Edits to a minibinder against propanediol utilization protein PduA

The target is propanediol utilization protein PduA from Eubacteriales.

Target sequence: MGKAYGFFEIPSVTAAVVAVDIMCKTADVQFVTWEKKLGGRLVTIIIRGDVSAVAQAIEAAEQNGIKKPVSTVVIPSPHEEILRIINTSVNKVV

Starting binder sequence: SPSNAMRRLLLREVKKKLRKAVKAGHFFRIIVSVSEAYSLIEAFKDSDDKEVKKLIKEIEKIVRAI

Modelled complex:
Amino acid sequence: MGKAYGFFEIPSVTAAVVAVDIMCKTADVQFVTWEKKLGGRLVTIIIRGDVSAVAQAIEAAEQNGIKKPVSTVVIPSPHEEILRIINTSVNKVV
Amino acid sequence: SPSNAMRRLLLREVKKKLRKAVKAGHFFRIIVSVSEAYSLIEAFKDSDDKEVKKLIKEIEKIVRAI
């Protein structure tokens, strides 16, 4: 059984850092990477773990973060093409 | 069960959404539209309608190029 992936889109790098900290302190999830766009003014955080842990982490960051996310989604068993796209992002340093 | 006309409509709409997300480089929307696309592909993969099959192949080509 594969891991669930959570995606959490938020409008600043500073807000994203705070959100990741909350997620990792709230539930048993792994920070996978983030995808920065618009010079860091739009950041998508990617986490993975059991589906309930991922959902709890996202909910906590949404409620307790310094900015509201633009969008969130939990994908319980992502298609292999989604995993490939994530892995391409993981190989990026910036 | 949706008609072939409805299947074509849904596949055309997700293809449009996917192309827009890819063109904009909008990572979150790319993820969502790829997930939606493969949900439709799974639902309609056994269709014998030629246009449905063509749309599925076009969508798969777009995703593989990401």
């Amino acid at each position: 059984m594969g891991k669930a992936y959570g995606f959490f889109e938020i409008p600043s790098v500073t807000a994203a850092v705070v959100a990741v900290d909350i997620m990792c302190k709230t539930a048993d999830v792994q920070f996978v990477t983030w995808e920065k766009k618009l010079g860091g003014r739009l950041v998508t955080i990617i986490i993975r773990g059991d589906v309930s842990a991922v959902a709890q982490a996202i909910e906590a960051a949404e409620q307790n973060g310094i900015k509201k996310p633009v969008s969130t989604v939990v994908i319980p068993s992502p298609h292999e093409e989604i995993l490939r796209i994530i892995n391409t992002s993981v190989n990026k340093v910036v | 069960s949706p008609s072939n006309a409805m299947r074509r409509l849904l596949l055309r709409e997700v293809k449009k959404k996917l192309r827009k997300a890819v063109k904009a480089g909008h990572f979150f929307r790319i993820i969502v539209s790829v997930s939606e696309a493969y949900s439709l592909i799974e639902a309609f993969k056994d269709s014998d309608d030629k246009e449905v099959k063509k749309l599925i192949k076009e969508i798969e080509k777009i995703v593989r190029a990401i």

Every structure and effect reported here comes from prediction, and none is measured.

Mutant 1. Relative to the starting design, Y38F with V63T is predicted to make an equivalent binder. In the binder's second helix, Phe38 lies against target His79 and Glu81 as Tyr38 does, so the hydroxyl appears dispensable. In the third helix, Thr63 keeps Val63's contact with target Glu81 and its backbone hydrogen bond to target Arg84. Both edits roughly preserve shape, which probably explains the tolerance. The starting sequence remains the working design.

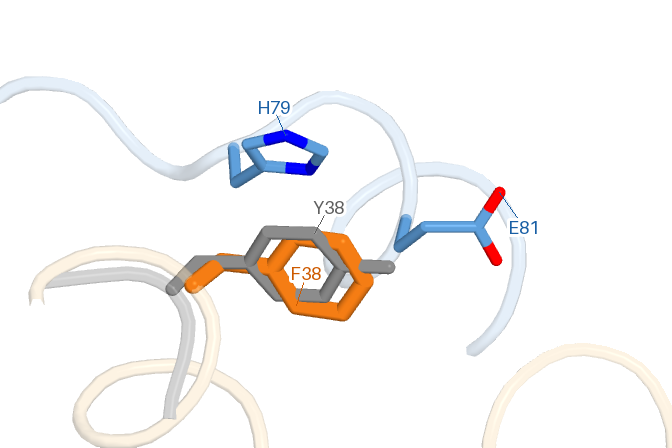
Y38F beside target His79 and Glu81, with the old side chain gray, the new one orange and the target's residues blue. Here and below, any dashes link polar atoms that lie close in one sampled model; a bond that most other predictions lack is treated as absent in the text.

Mutant 2. With R19K in place, the target is predicted to be engaged about as well as by the working design. Binder position 19, in the first helix, has no lasting contact with the target as either arginine or lysine, and the positive charge is preserved. The edit is not kept.

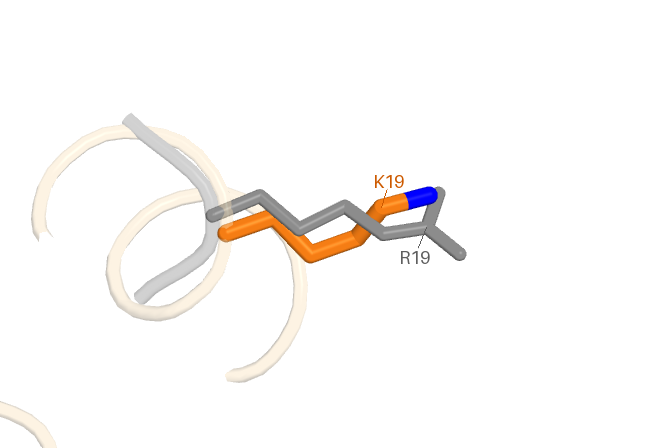
R19K, with no target residue near enough to draw.

Mutant 3. The computed effect of I56K on binding, judged against the working design, is neutral. A hydrophobic side chain in the binder's third helix becomes a charged one, but neither is in regular contact with the target. Ile56 stays for now.

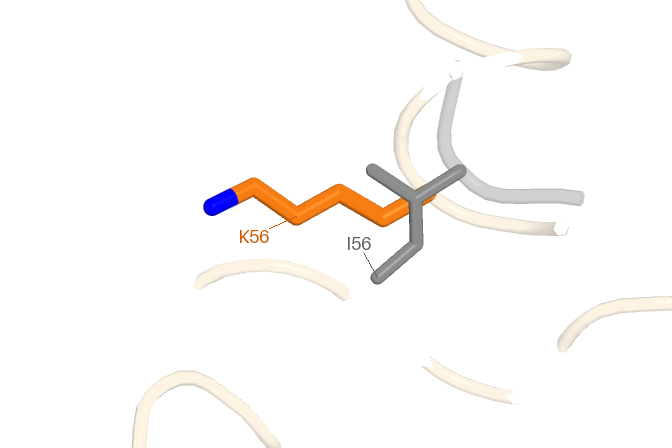
I56K, with no target residue within drawing range.

Mutant 4. The binder is altered by I31L and S35Y. Its predicted grip on the target is thereby greatly loosened. In the working design, both positions are in the second helix, where Ile31 rests on target Phe7 and Ser35 only grazes target Ile75 and Ile82. The mutant cannot be placed on the target with confidence, so its contacts are unknown. Tyrosine may be too large for the space serine occupies, or leucine's different branching may fit poorly. Both edits are dropped.

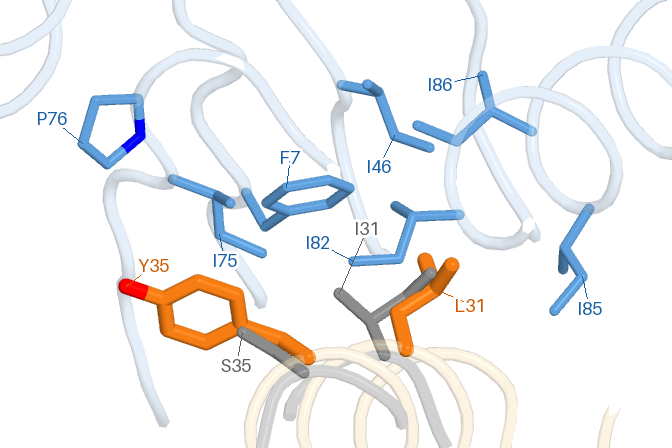
I31L and S35Y with target Phe7, Ile46, Ile75, Pro76, Ile82, Ile85 and Ile86.

Mutant 5. The binder bearing F28A is predicted to stick to the target less well than the working design. From the second helix, binder Phe28 spreads across the target's strands, covering Phe7, Glu9, Ser71, Thr72 and Val73. Alanine retains only Glu9, and a new contact between binder Val32 and target Val73 does not make up the difference. The ring likely supplies a broad nonpolar surface that a methyl group cannot. Phe28 stays.

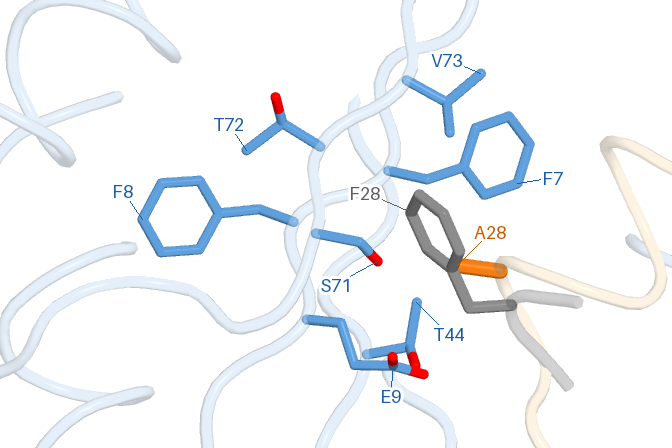
F28A with target Phe7, Phe8, Glu9, Thr44, Ser71, Thr72 and Val73.

Mutant 6. Relative to the working design, F28H with Y38R is predicted to make a much poorer binder. No reliable bound arrangement emerges. Histidine puts a smaller, more polar ring where binder Phe28 covers the target's strands, while arginine replaces the ring that lies against target His79 and Glu81. The loss of Phe28 is a plausible cause given mutant 5, but the arginine may contribute too. Neither edit is kept.

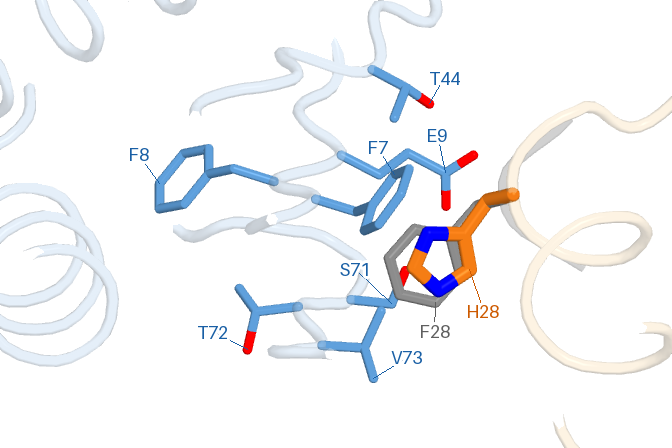
F28H with target Phe7, Phe8, Glu9, Thr44, Ser71, Thr72 and Val73.

Mutant 7. With R7K in place, predicted engagement of the target is about equal to that of the working design. Neither side chain at this first-helix position holds a contact with the target. Elsewhere, binder Gly25 gains a backbone hydrogen bond to target Lys37, without evident benefit. The working design is unchanged.

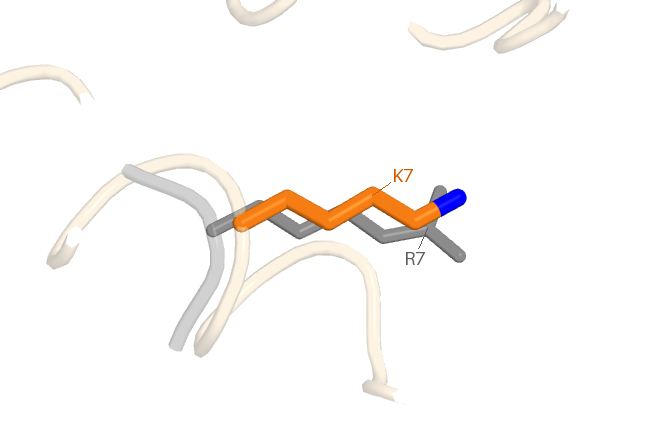
R7K, with no target residue close enough to show.

Mutant 8. The modelled effect of H26N and V63I on binding, judged against the working design, is a reduction. His26, in the loop before the binder's second helix, hydrogen bonds to target Glu9 and leans on target Leu42, whereas the smaller asparagine only brushes them. Ile63 preserves the contact with target Glu81 and the backbone bond to target Arg84. The visible loss is at position 26, which makes it the likelier cause, though the edits are not separated. Both are dropped.

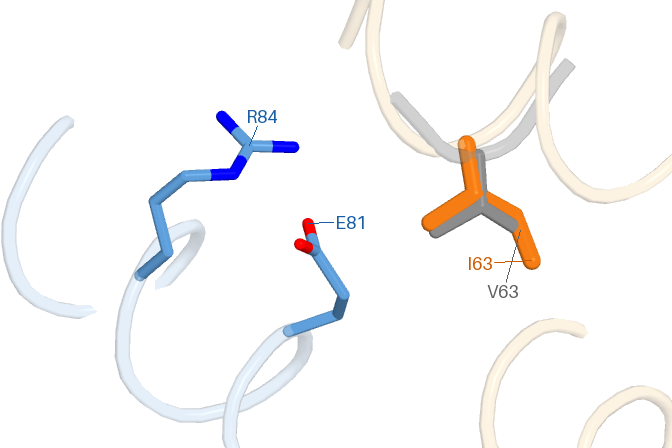
V63I beside target Glu81 and Arg84.

Mutant 9. The binder is altered by F27L and R64E. Its modelled grip on the target is thereby loosened. Binder Phe27, early in the second helix, sits against target Phe7, Glu35, Thr44 and Ile46. Leucine keeps only Glu35, to which it adds a backbone hydrogen bond. Binder Gly25 also gains a backbone bond to target Lys37, and binder Phe28 reaches target Thr44. In the third helix, position 64 skims target Glu81 and Arg84 before and after its charge is reversed. Lost aromatic packing is a reasonable explanation, but the charge change may share the cost. Neither edit is kept.

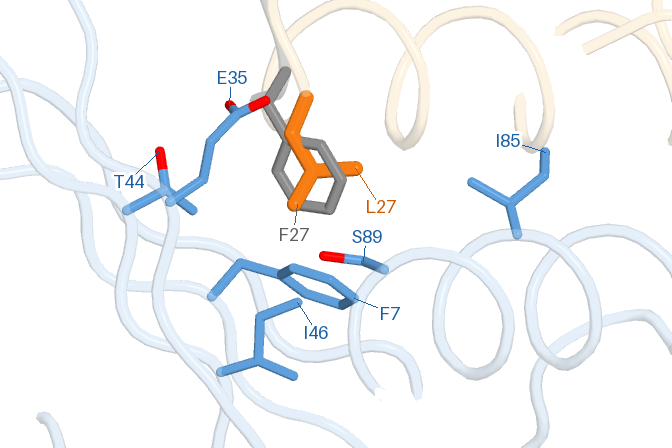
F27L with target Phe7, Glu35, Thr44, Ile46, Ile85 and Ser89.

Mutant 10. The binder bearing H26Y is expected to stick to the target about as well as the working design. Tyrosine gives up the hydrogen bond to target Glu9 and lies along target Lys37, Leu38 and Leu42, while binder Phe28 picks up target Thr44. That hydrogen bond therefore seems replaceable. Together with mutant 8, this suggests that a ring reaching target Leu42 is useful here. His26 stays.

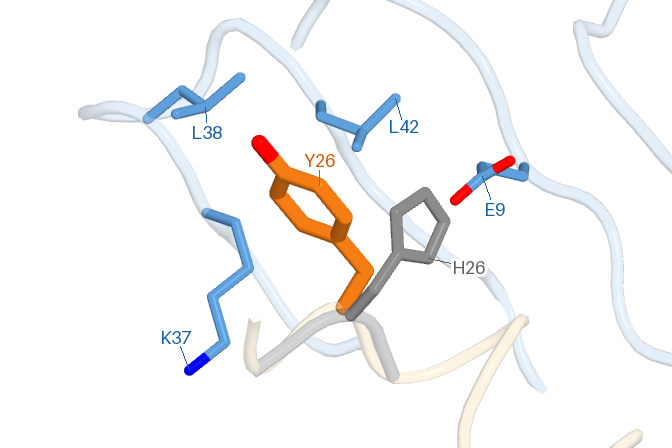
H26Y with target Glu9, Lys37, Leu38 and Leu42.

Mutant 11. Relative to the working design, S35N with A65K is predicted to make a better binder. Where binder Ser35 only grazes target Ile75 and Ile82, asparagine settles against both. Although polar, it may be a good size for this gap, which the tyrosine of mutant 4 may overfill. Position 65, in the third helix, has no lasting target contact as alanine or lysine. The contacts point to Asn35, but neither edit is tested alone. Both enter the working design.

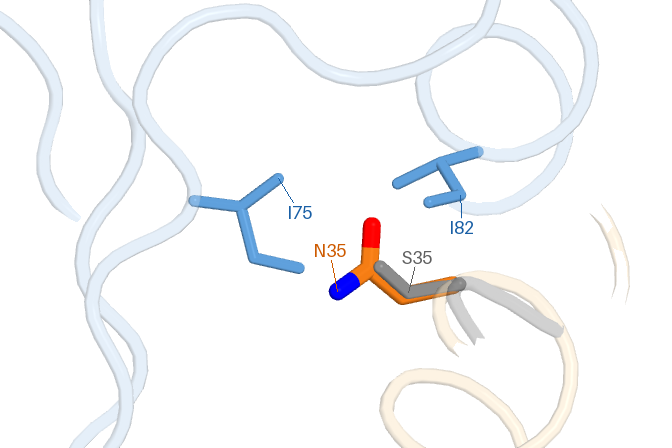
S35N beside target Ile75 and Ile82.

Mutant 12. With F28D and I31V in place, the target is predicted to be engaged far worse than by the working design. The complex is too uncertain for contacts to be read. Aspartate removes binder Phe28's broad surface and would put a negative charge near target Glu9, while valine shortens the binder side chain resting on target Phe7. Either could hurt, although the result agrees with the other replacements of Phe28. Both edits are dropped.

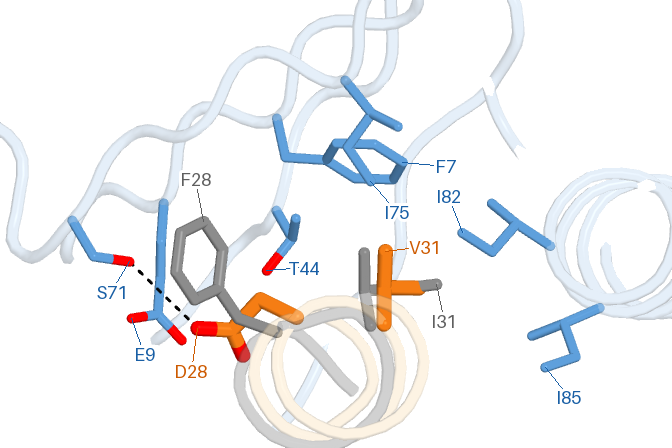
F28D and I31V with target Phe7, Glu9, Thr44, Ser71, Ile75, Ile82 and Ile85.

Mutant 13. The predicted effect of V34I on binding, judged against the working design, is neutral. Both branched side chains reach from the binder's second helix to Ile82 on a target helix, and in the mutant binder Ile31 touches that residue too. There seems to be room for the extra carbon but little reward for it. Val34 stays.

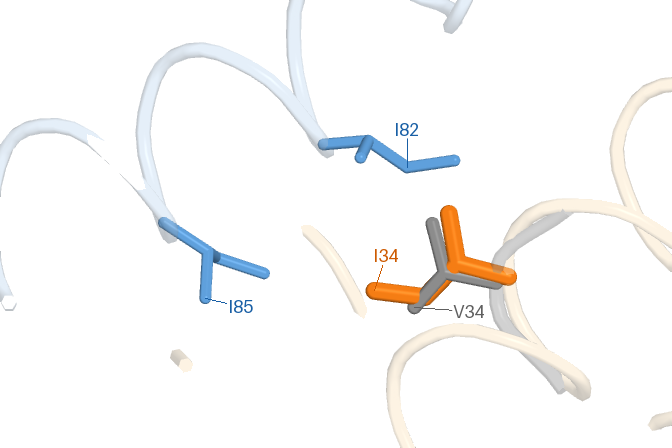
V34I beside target Ile82 and Ile85.

Mutant 14. The binder is altered by I66W. Its computed grip on the target is thereby loosened. Ile66, the binder's last residue, rests on target Ile85 and makes a backbone hydrogen bond to target Arg84. Tryptophan keeps the Ile85 contact but loses the bond, while binder Phe27 gains contact with target Ile85. The bulky ring may push the end of the chain out of hydrogen-bonding position. The edit is not kept.

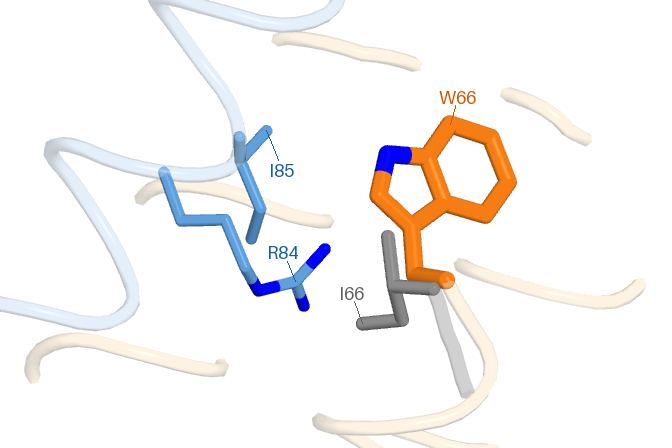
I66W beside target Arg84 and Ile85.

Mutant 15. The binder bearing I31Y is predicted to stick to the target less well than the working design. Binder Ile31 touches just target Phe7. Tyrosine also reaches target Glu35, Ile46, Ile85 and Ile86, and hydrogen bonds to Glu35. However, binder Phe27 loses target Thr44 and Ile46, and binder Phe28 takes up Thr44. The new ring appears to compete with Phe27 for space, so its wider reach may come at the expense of a better-fitting neighbour. Ile31 stays.

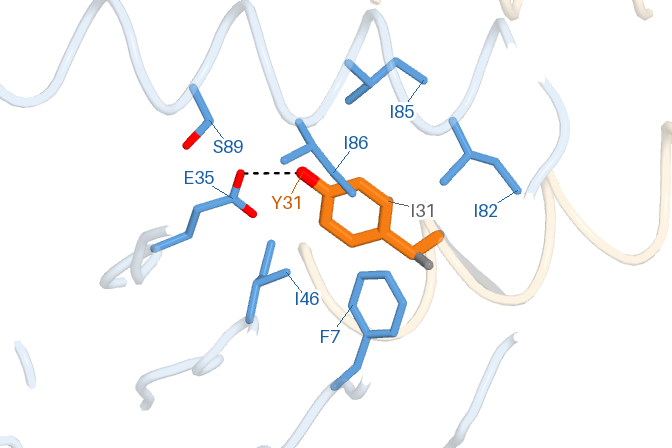
I31Y with target Phe7, Glu35, Ile46, Ile82, Ile85, Ile86 and Ser89.

Mutant 16. Relative to the working design, E36K with I56K is predicted to make a better binder. Neither position, in the binder's second and third helices respectively, holds a contact with the target before or after, so contacts do not explain the gain. The added positive charge might matter at longer range. I56K alone is neutral in mutant 3, which hints at E36K or the combination, but that test uses an earlier background. Both edits enter the working design.

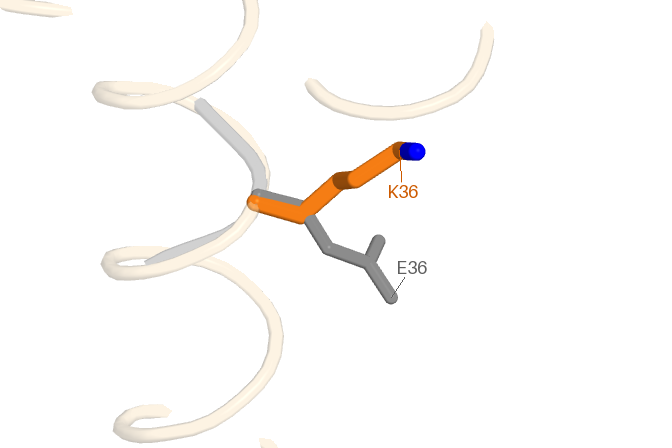
E36K, with no target residue near enough to draw.

Mutant 17. With L10Q in place, the target is predicted to be engaged better than by the working design. Neither leucine nor glutamine at this position in the binder's first helix is in regular contact with the target, leaving the gain without a direct explanation. The polar side chain may suit the binder's own fold or surface better. The edit is kept.

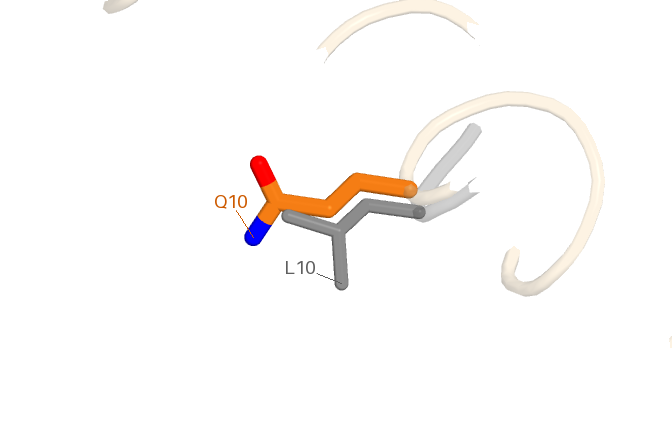
L10Q, with no target residue within drawing range.

Mutant 17 is the best design overall. It carries L10Q, S35N, E36K, I56K and A65K, has a confidently modelled interface, and is predicted to bind far better than the starting design.

Final binder sequence: SPSNAMRRLQLREVKKKLRKAVKAGHFFRIIVSVNKAYSLIEAFKDSDDKEVKKLKKEIEKIVRKI

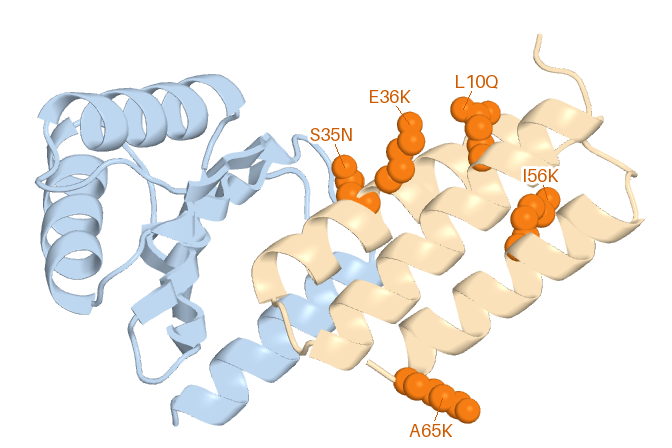
The whole final complex, with the target pale blue, the binder pale orange and the side chains that differ from the start as orange spheres.

Against the target's strands, the predictions favor phenylalanines at binder positions 27 and 28. Phe27 covers target Phe7, Glu35, Thr44 and Ile46, and Phe28 covers target Phe7, Glu9 and Ser71 to Val73. Every mutant that replaces either fares worse, though only F28A is tested alone. Beside them, binder Ile31 meets target Phe7 without crowding the rings. Histidine and tyrosine serve equally at binder position 26, which is not among the final design's main contacts.

Around target Ile75 and Ile82, the predictions favor modest size: valine or isoleucine at binder position 34, and asparagine at 35, the latter tested only with Lys65. Along target His79 to Ile85, they favor an aromatic ring at binder position 38, valine or threonine at 63, and isoleucine at 66, with the backbones of 63 and 66 bonded to target Arg84. Away from the interface, they favor glutamine at binder position 10 and the lysine pair at 36 and 56, for reasons that remain unclear. The changes to avoid, on these predictions, are smaller or more polar replacements for the central phenylalanines, and bulky rings at binder positions 31, 66 and possibly 35.